# Redesigning a nanobody loop against a zinc ribbon domain-containing protein

The target is a zinc ribbon domain-containing protein from Burkholderiales.

Target sequence: MAVGIAAVVSCMGGESKPGASEKTPEQLAAEEAACKADLQCWGDKNLIRATFACVPEVERQAKYSHKWIDGTLEPKFERFRWANKEHSVLTYLGDKVQFQNGFGAYQNVSYQCDYDPVAGKVLAVRTAAGRL

Starting nanobody, numbered sequentially along the chain: QVQLQESGGGLVQSGGSLRLSCAASRNIFSKYAAGWYRQAPGNQRELVASIYPDGSTKYVDSVKGRFTISRDIAENTVYLQMNSLNPEDTAVYYCKGGDYDGDEFERYWGKGTQVTVSS

Predicted starting complex, target first:
């Protein structure tokens, strides 16, 4: 039995815009609906926008200074899950930041960001000591 | 944790061909979509080609007809055959895959392989 049944053909297409000349508005809407139903597709499609929105909110959680430790070209968010599948809301997760404590030492921090791609809004950010 | 290892990059003259390989440490390519991305200096990483669990493929317009993504499920390997290369194809090429860890989808990247196309 195939997993990812109805949405499979279009999932990775959600990471970039489809070719405009090859598709009708009806085909684009069907691909969007299929992508919204598939965590890999929806999470990958919205990663860049979510990163721009979430990063400032993660930084605001630092009491003192912060330092991003992602490598050049390394994504700050490597994991995602549904926060609310029925409303297409995602949680993005990463562990590429350090927060400075009150003694000047930087400590690893993991972060979660609830992002609503339809509304284009961050709904919540949570941080915890350590890596994922 | 899944590890991805690219190979097959190098220096090639314009018009030439290269075949990139991406080996996964376990079976993920039959279950979930995988792809090749590339990044030239100063640019964001861009999708080049995708292959889906049902075997269907997708390509960015600039490589259609020249590049072919394929897979060998038994060997846990995805390939990118690159023909008719031109200098604009010069980039580090990255393999991307993913797998679930519980209810979370985790993305995996290879370390990249350099492709340099000379005039």
């Amino acid at each position: 039995m195939a997993v990812g049944i109805a949405a499979v053909v279009s999932c990775m297409g959600g990471e970039s815009k489809p070719g405009a000349s090859e598709k009708t508005p009806e085909q684009l809407a069907a691909e969007e609906a299929a992508c919204k139903a598939d965590l890999q597709c929806w999470g990958d499609k919205n990663l860049i926008r979510a990163t721009f929105a979430c990063v400032p909110e993660v930084e605001r959680q630092a009491k003192y200074s912060h330092k991003w430790i992602d490598g050049t070209l390394e994504p700050k968010f490597e994991r995602f899950r549904w926060a609310n599948k029925e409303h297409s809301v995602l949680t993005y997760l990463g562990d590429k930041v350090q927060f400075q404590n009150g003694f000047g030492a930087y400590q690893n921090v993991s972060y979660q960001c609830d992002y609503d791609p339809v509304a284009g809004k961050v709904l919540a950010v949570r941080t915890a000591a350590g890596r994922l | 944790q899944v590890q991805l290892q690219e190979s097959g990059g190098g220096l090639v003259q314009s018009g030439g061909s290269l075949r990139l390989s991406c080996a996964a440490s376990r079976n993920i390519f039959s279950k979930y979509a995988a792809g090749w991305y590339r990044q030239a200096p100063g640019n964001q990483r861009e999708l080049v080609a995708s292959i889906y669990p049902d075997g269907s493929t997708k390509y960015v317009d600039s490589v259609k007809g020249r590049f072919t993504i394929s897979r060998d499920i038994a060997e846990n390997t995805v390939y990118l055959q690159m023909n008719s290369l031109n200098p604009e194809d010069t980039a580090v090429y990255y393999c991307k895959g993913g797998d679930y860890d519980g209810d979370e989808f985790e993305r995996y990247w290879g370390k990249g392989t350099q492709v340099t196309v000379s005039s």

Structures and outcomes alike were computed, not measured: the effect of each sequence change was inferred from how favorably a structure prediction model judged the interface.

## R107K

So here's the deal with the R107K mutant: it was predicted to bind the target much worse, and the starting design remained the current lead. Arg107 of the binder sits in CDR3, where it formed a salt bridge with the target's Asp44, lay against Phe80 and paired backbone to backbone with Glu78. The model could not place Lys107 with confidence, so its new contacts are unknown. Lysine keeps the positive charge, so charge alone does not account for the drop. A likely factor is that its slimmer side chain offers less surface to Phe80.

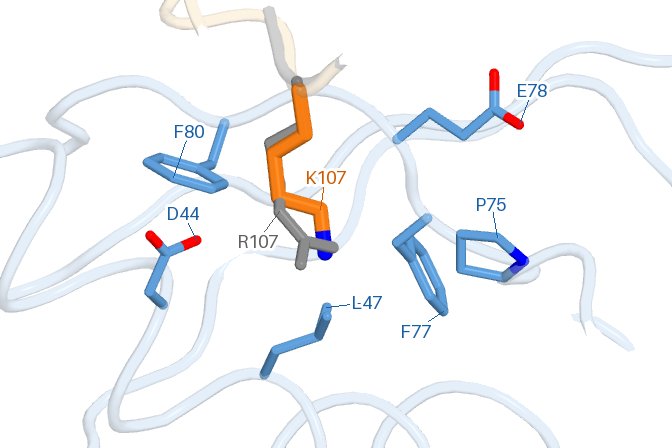
Close-up of R107K with the old side chain in gray, the new one in orange and target residues, including Asp44, Glu78 and Phe80, in blue. Each close-up shows one of several predicted models, with close polar atoms joined by dashes; a bond that most other predictions lack is treated as absent in the text.

## K96R

Predicted engagement of the target by the K96R mutant waned, so the replacement was dropped. Lys96, near the start of the binder's CDR3, made a salt bridge with the target's Asp44. Arginine carries the same charge, yet the model gave no reliable position for it. The contacts therefore don't explain the loss; perhaps the bulkier arginine fits less well beside Asp44.

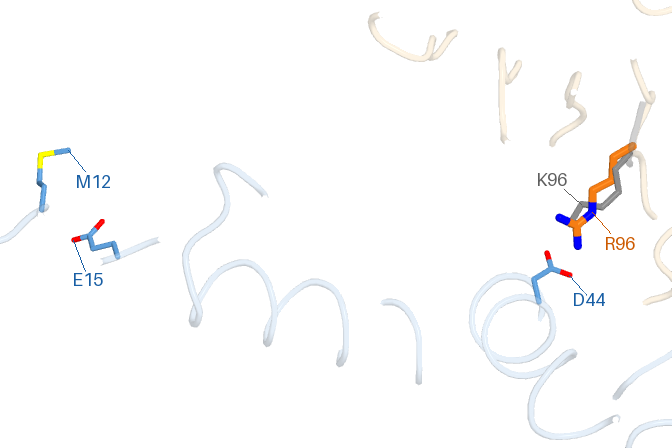
Close-up of K96R with the target's Met12, Glu15 and Asp44.

## Y32F

The Y32F mutant was predicted to bind the target about as well as the current lead, which stayed as it was. Tyr32 lies in the binder's CDR1 and only grazed the target's Gln40. Phe32 did the same. The replacement removes just a hydroxyl, and that group was probably contributing little here.

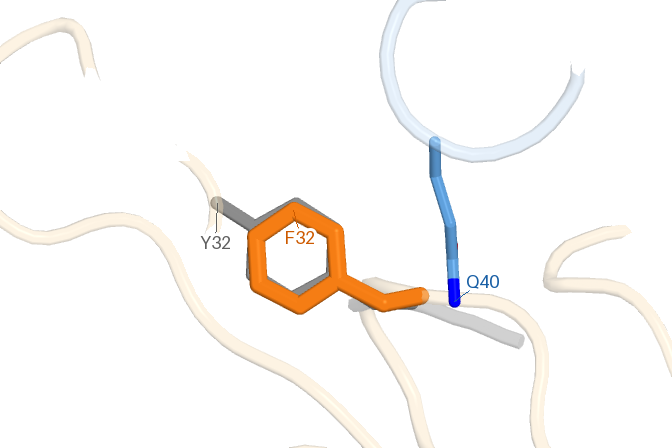
Close-up of Y32F with the target's Gln40.

## F105G

Carrying F105G, the binder was probably far weaker than the current lead, and the replacement was not kept. Phe105 sits in CDR3, with its side chain against the target's Leu39, Gln40 and Phe80 and its backbone hydrogen-bonded to that of Phe80. Glycine has no side chain with which to cover those residues, which probably explains much of the damage. The mutant's own pose was too uncertain to show what became of the backbone pairing.

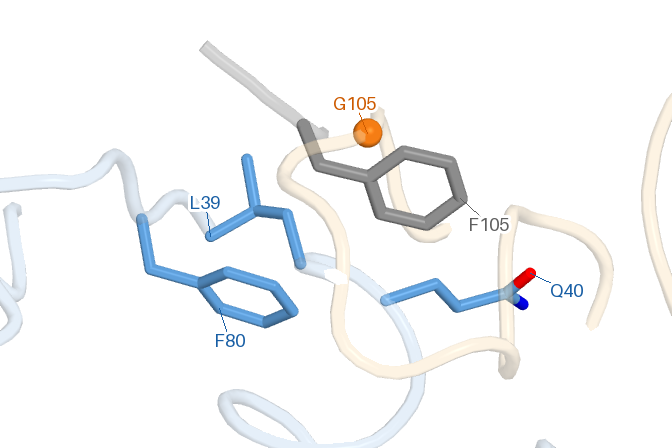
Close-up of F105G, laid onto the earlier design's pose, with the target's Leu39, Gln40 and Phe80.

## F105I and E106N

The story for the F105I, E106N double mutant was a much worse predicted binder, and neither replacement was carried forward. Both residues are neighbors in CDR3. Phe105 made the contacts just described, while Glu106 lay along the target's Arg79 and formed a salt bridge with it. Isoleucine is greasy but lacks an aromatic ring, and asparagine has no charge to offer Arg79. Either change could have hurt; made together, they can't be separated, and the model was unsure where either new side chain went.

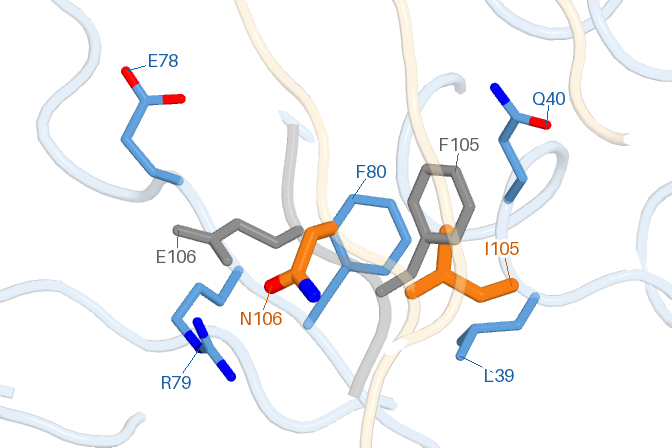
Close-up of F105I and E106N, laid onto the earlier design's pose, with target residues including Leu39, Arg79 and Phe80.

## K58F and D101W

Engagement of the target by the K58F, D101W double mutant was predicted to weaken, leaving the current lead in place. Lys58, in CDR2, had no steady contact with the target. Asp101, in CDR3, packed along the target's Arg79 and formed a salt bridge with it. Tryptophan cannot supply that negative charge, a plausible reason for the decline. Still, Phe58 arrived at the same time, neither new side chain was placed confidently, and the blame can't be assigned.

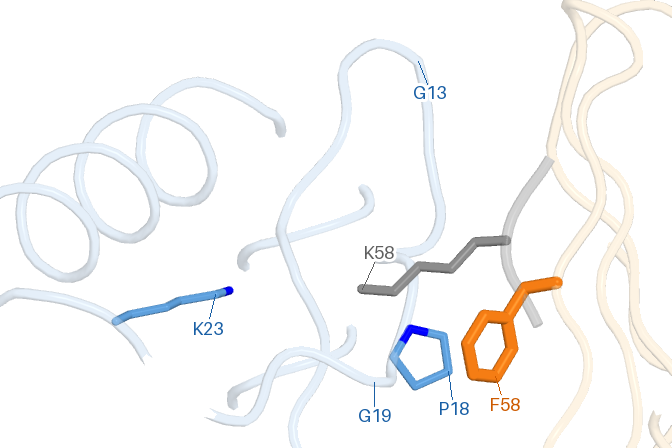
Close-up of K58F with the target's Gly13, Pro18, Gly19 and Lys23.

## S50F and Y52T

The S50F, Y52T double mutant was predicted to bind the target worse, and the current lead stood. Both positions are in CDR2, and neither Ser50 nor Tyr52 had held a steady contact with the target. In the mutant, Phe50 settled against the target's Val9 and Met12, while Thr52 made only slight contact with Ile5, Val8 and Val9. On paper that is more contact, not less, so the listed contacts don't explain the result.

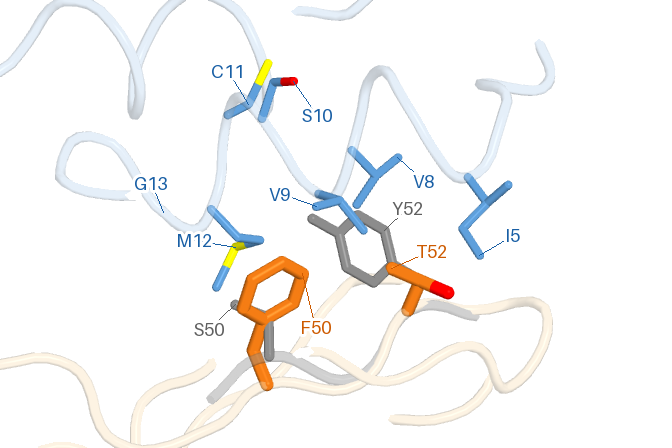
Close-up of S50F and Y52T with target residues including Val8, Val9 and Met12.

## E106D

Carrying E106D, the binder was probably much weaker than the current lead, so Glu106 was retained. This CDR3 residue held the target's Arg79 through a salt bridge and close packing. Aspartate has the same charge on a shorter side chain, which suggests that reach matters at this position as well as charge. The model offered no trustworthy pose for Asp106, so a broken salt bridge can't be confirmed.

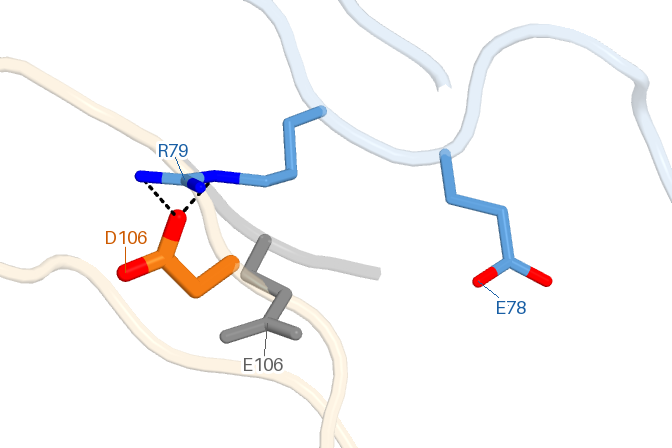
Close-up of E106D with the target's Glu78 and Arg79.

## Y100R

For the Y100R mutant, the verdict was better predicted binding, and it became the current lead. Tyr100, in CDR3, had rested against the target's Leu39, and Arg100 did so too; arginine's long carbon chain can plausibly stand in for the ring there. Elsewhere, the binder's Glu104 now also packed against Arg79, while its Glu106 came near the target's Glu78, an unfavorable pairing of like charges. These shifts are mixed and only partly account for the gain.

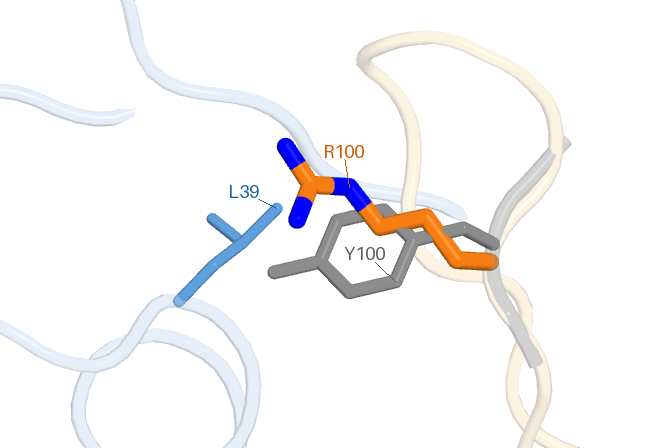
Close-up of Y100R with the target's Leu39.

## F105N

Engagement of the target by the F105N mutant was predicted to fall sharply, and the Arg100 design remained the current lead. Phe105 still covered the target's Leu39, Gln40 and Phe80. Asparagine is smaller and polar, poorly suited to replacing an aromatic ring against Leu39 and Phe80. Its position could not be predicted reliably.

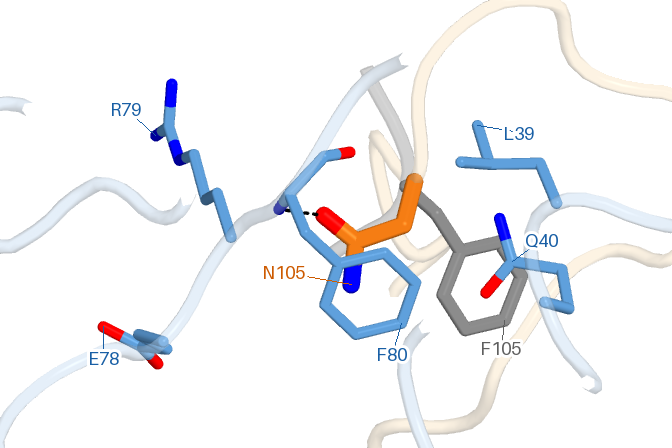
Close-up of F105N with target residues including Leu39, Gln40 and Phe80.

## F105L

The F105L mutant was predicted to bind the target far worse, so Phe105 stayed. Leucine is nonpolar and fairly large, so greasiness alone does not seem to satisfy the surface formed by the target's Leu39, Gln40 and Phe80. The missing aromatic ring is the likeliest reason, though without a dependable pose the lost contacts can't be named.

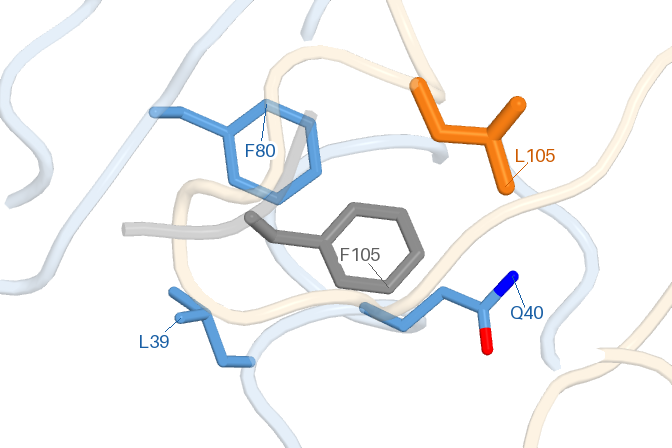
Close-up of F105L, laid onto the earlier design's pose, with the target's Leu39, Gln40 and Phe80.

## E104D and R107Y

Carrying E104D and R107Y, the binder was probably stronger than the current lead, and both replacements were carried forward. In CDR3, Asp104 kept Glu104's salt bridges to the target's Arg79 and Arg81 but lost its contact with Leu93. Tyr107 gave up Arg107's salt bridge with Asp44. In return, it kept its place against Leu47 and Phe80, added contact with Pro75 and Glu78, and made a side-chain hydrogen bond to the backbone of Phe77. The backbone pairing with Glu78 survived. The broader aromatic contact may have helped, but the whole pose shifted and the two changes came together, so neither earns the credit alone.

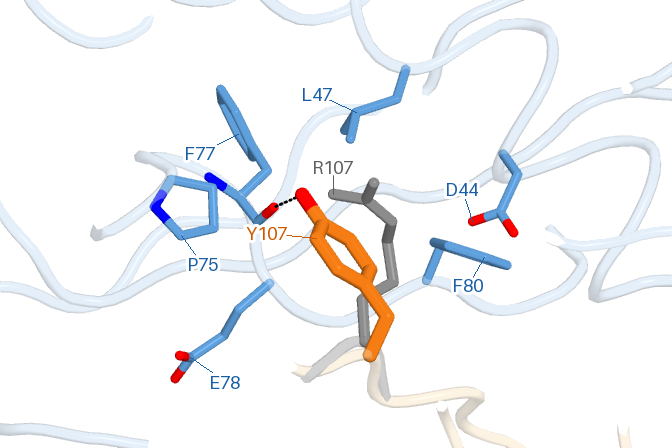
Close-up of R107Y with target residues including Asp44, Pro75, Phe77 and Phe80.

## Y107F

As for the Y107F mutant, it was predicted to bind the target better still, and it became the current lead. Phe107 lost the tyrosine's hydrogen bond to the backbone of the target's Phe77 but packed against Phe77 instead. It kept its contacts with Leu47, Pro75, Glu78 and Phe80, along with the backbone pairing to Glu78. The binder's framework Trp109 also came to rest on Pro75. A nonpolar ring probably suits this largely greasy patch better than one carrying a hydroxyl.

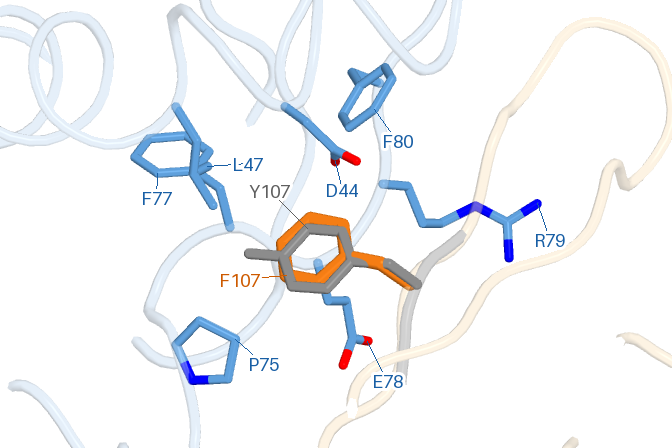
Close-up of Y107F with target residues including Leu47, Pro75, Phe77 and Phe80.

## Y52L and F105V

Predicted engagement of the target by the Y52L, F105V double mutant dropped steeply, and neither replacement was kept. In CDR2, Tyr52 had brushed the target's Cys11 and Met12; Leu52 held no steady contact. In CDR3, Val105 retained every listed contact of Phe105, including the backbone pairing with Phe80. The pose shifted, however, and the binder's Arg100 came away from Leu39. Valine's smaller, ringless side chain may fill the site less well, but the contacts alone don't explain so large a drop, and the two changes were not tested apart.

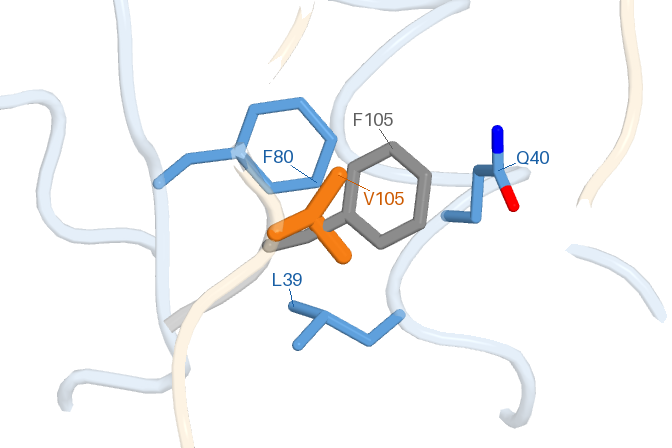
Close-up of F105V with the target's Leu39, Gln40 and Phe80.

## F105Y

The F105Y mutant was predicted to bind the target about as well as the current lead, which was left unchanged. Tyr105 preserved the packing against the target's Leu39, Gln40 and Phe80 and the backbone pairing with Phe80. Its side chain also gained a hydrogen bond to Gln40. That extra bond brought no clear predicted benefit, perhaps because the aromatic ring already does most of the work.

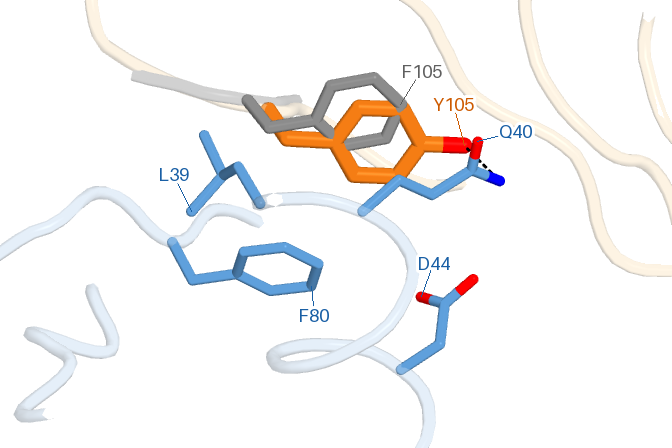
Close-up of F105Y with the target's Leu39, Gln40, Asp44 and Phe80.

## The final design

The best design overall was the one carrying Y100R, E104D and R107F, with a large predicted improvement over the starting nanobody.

Final sequence: QVQLQESGGGLVQSGGSLRLSCAASRNIFSKYAAGWYRQAPGNQRELVASIYPDGSTKYVDSVKGRFTISRDIAENTVYLQMNSLNPEDTAVYYCKGGDRDGDDFEFYWGKGTQVTVSS

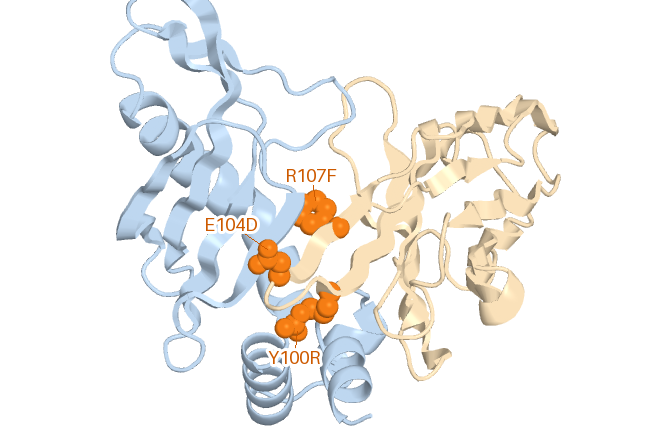
The whole final complex, with the target in pale blue, the binder in pale orange and the side chains that differ from the start as orange spheres.

## What this target wants from a binder

The predictions favor a CDR3 that pairs aromatic side chains with well-placed acids. Position 105 calls for an aromatic ring against the target's Leu39, Gln40 and Phe80: phenylalanine and tyrosine were predicted to do equally well, while glycine, asparagine and leucine each brought a large loss. Isoleucine and valine also fared badly, though each came with a second change. Position 107 favors phenylalanine over tyrosine on the patch around Leu47, Pro75, Phe77 and Phe80, and lysine is best avoided there.

The target's Arg79 and Arg81 call for acids. Glutamate at 106 looks hard to replace, even with aspartate. Aspartate at 104 is compatible with strong predicted binding, but its own effect was never isolated. Keeping Asp101 is sensible, though the evidence against tryptophan there is clouded by the accompanying change at 58. Lysine at 96 is favored over arginine opposite Asp44, and arginine at 100 over tyrosine beside Leu39.

Outside CDR3, Tyr32 tolerated the loss of its hydroxyl. In CDR2, the tested changes at 50, 52 and 58 appeared only in losing combinations, so they offer no clear route to improvement. Added contact there did not guarantee a better predicted binder.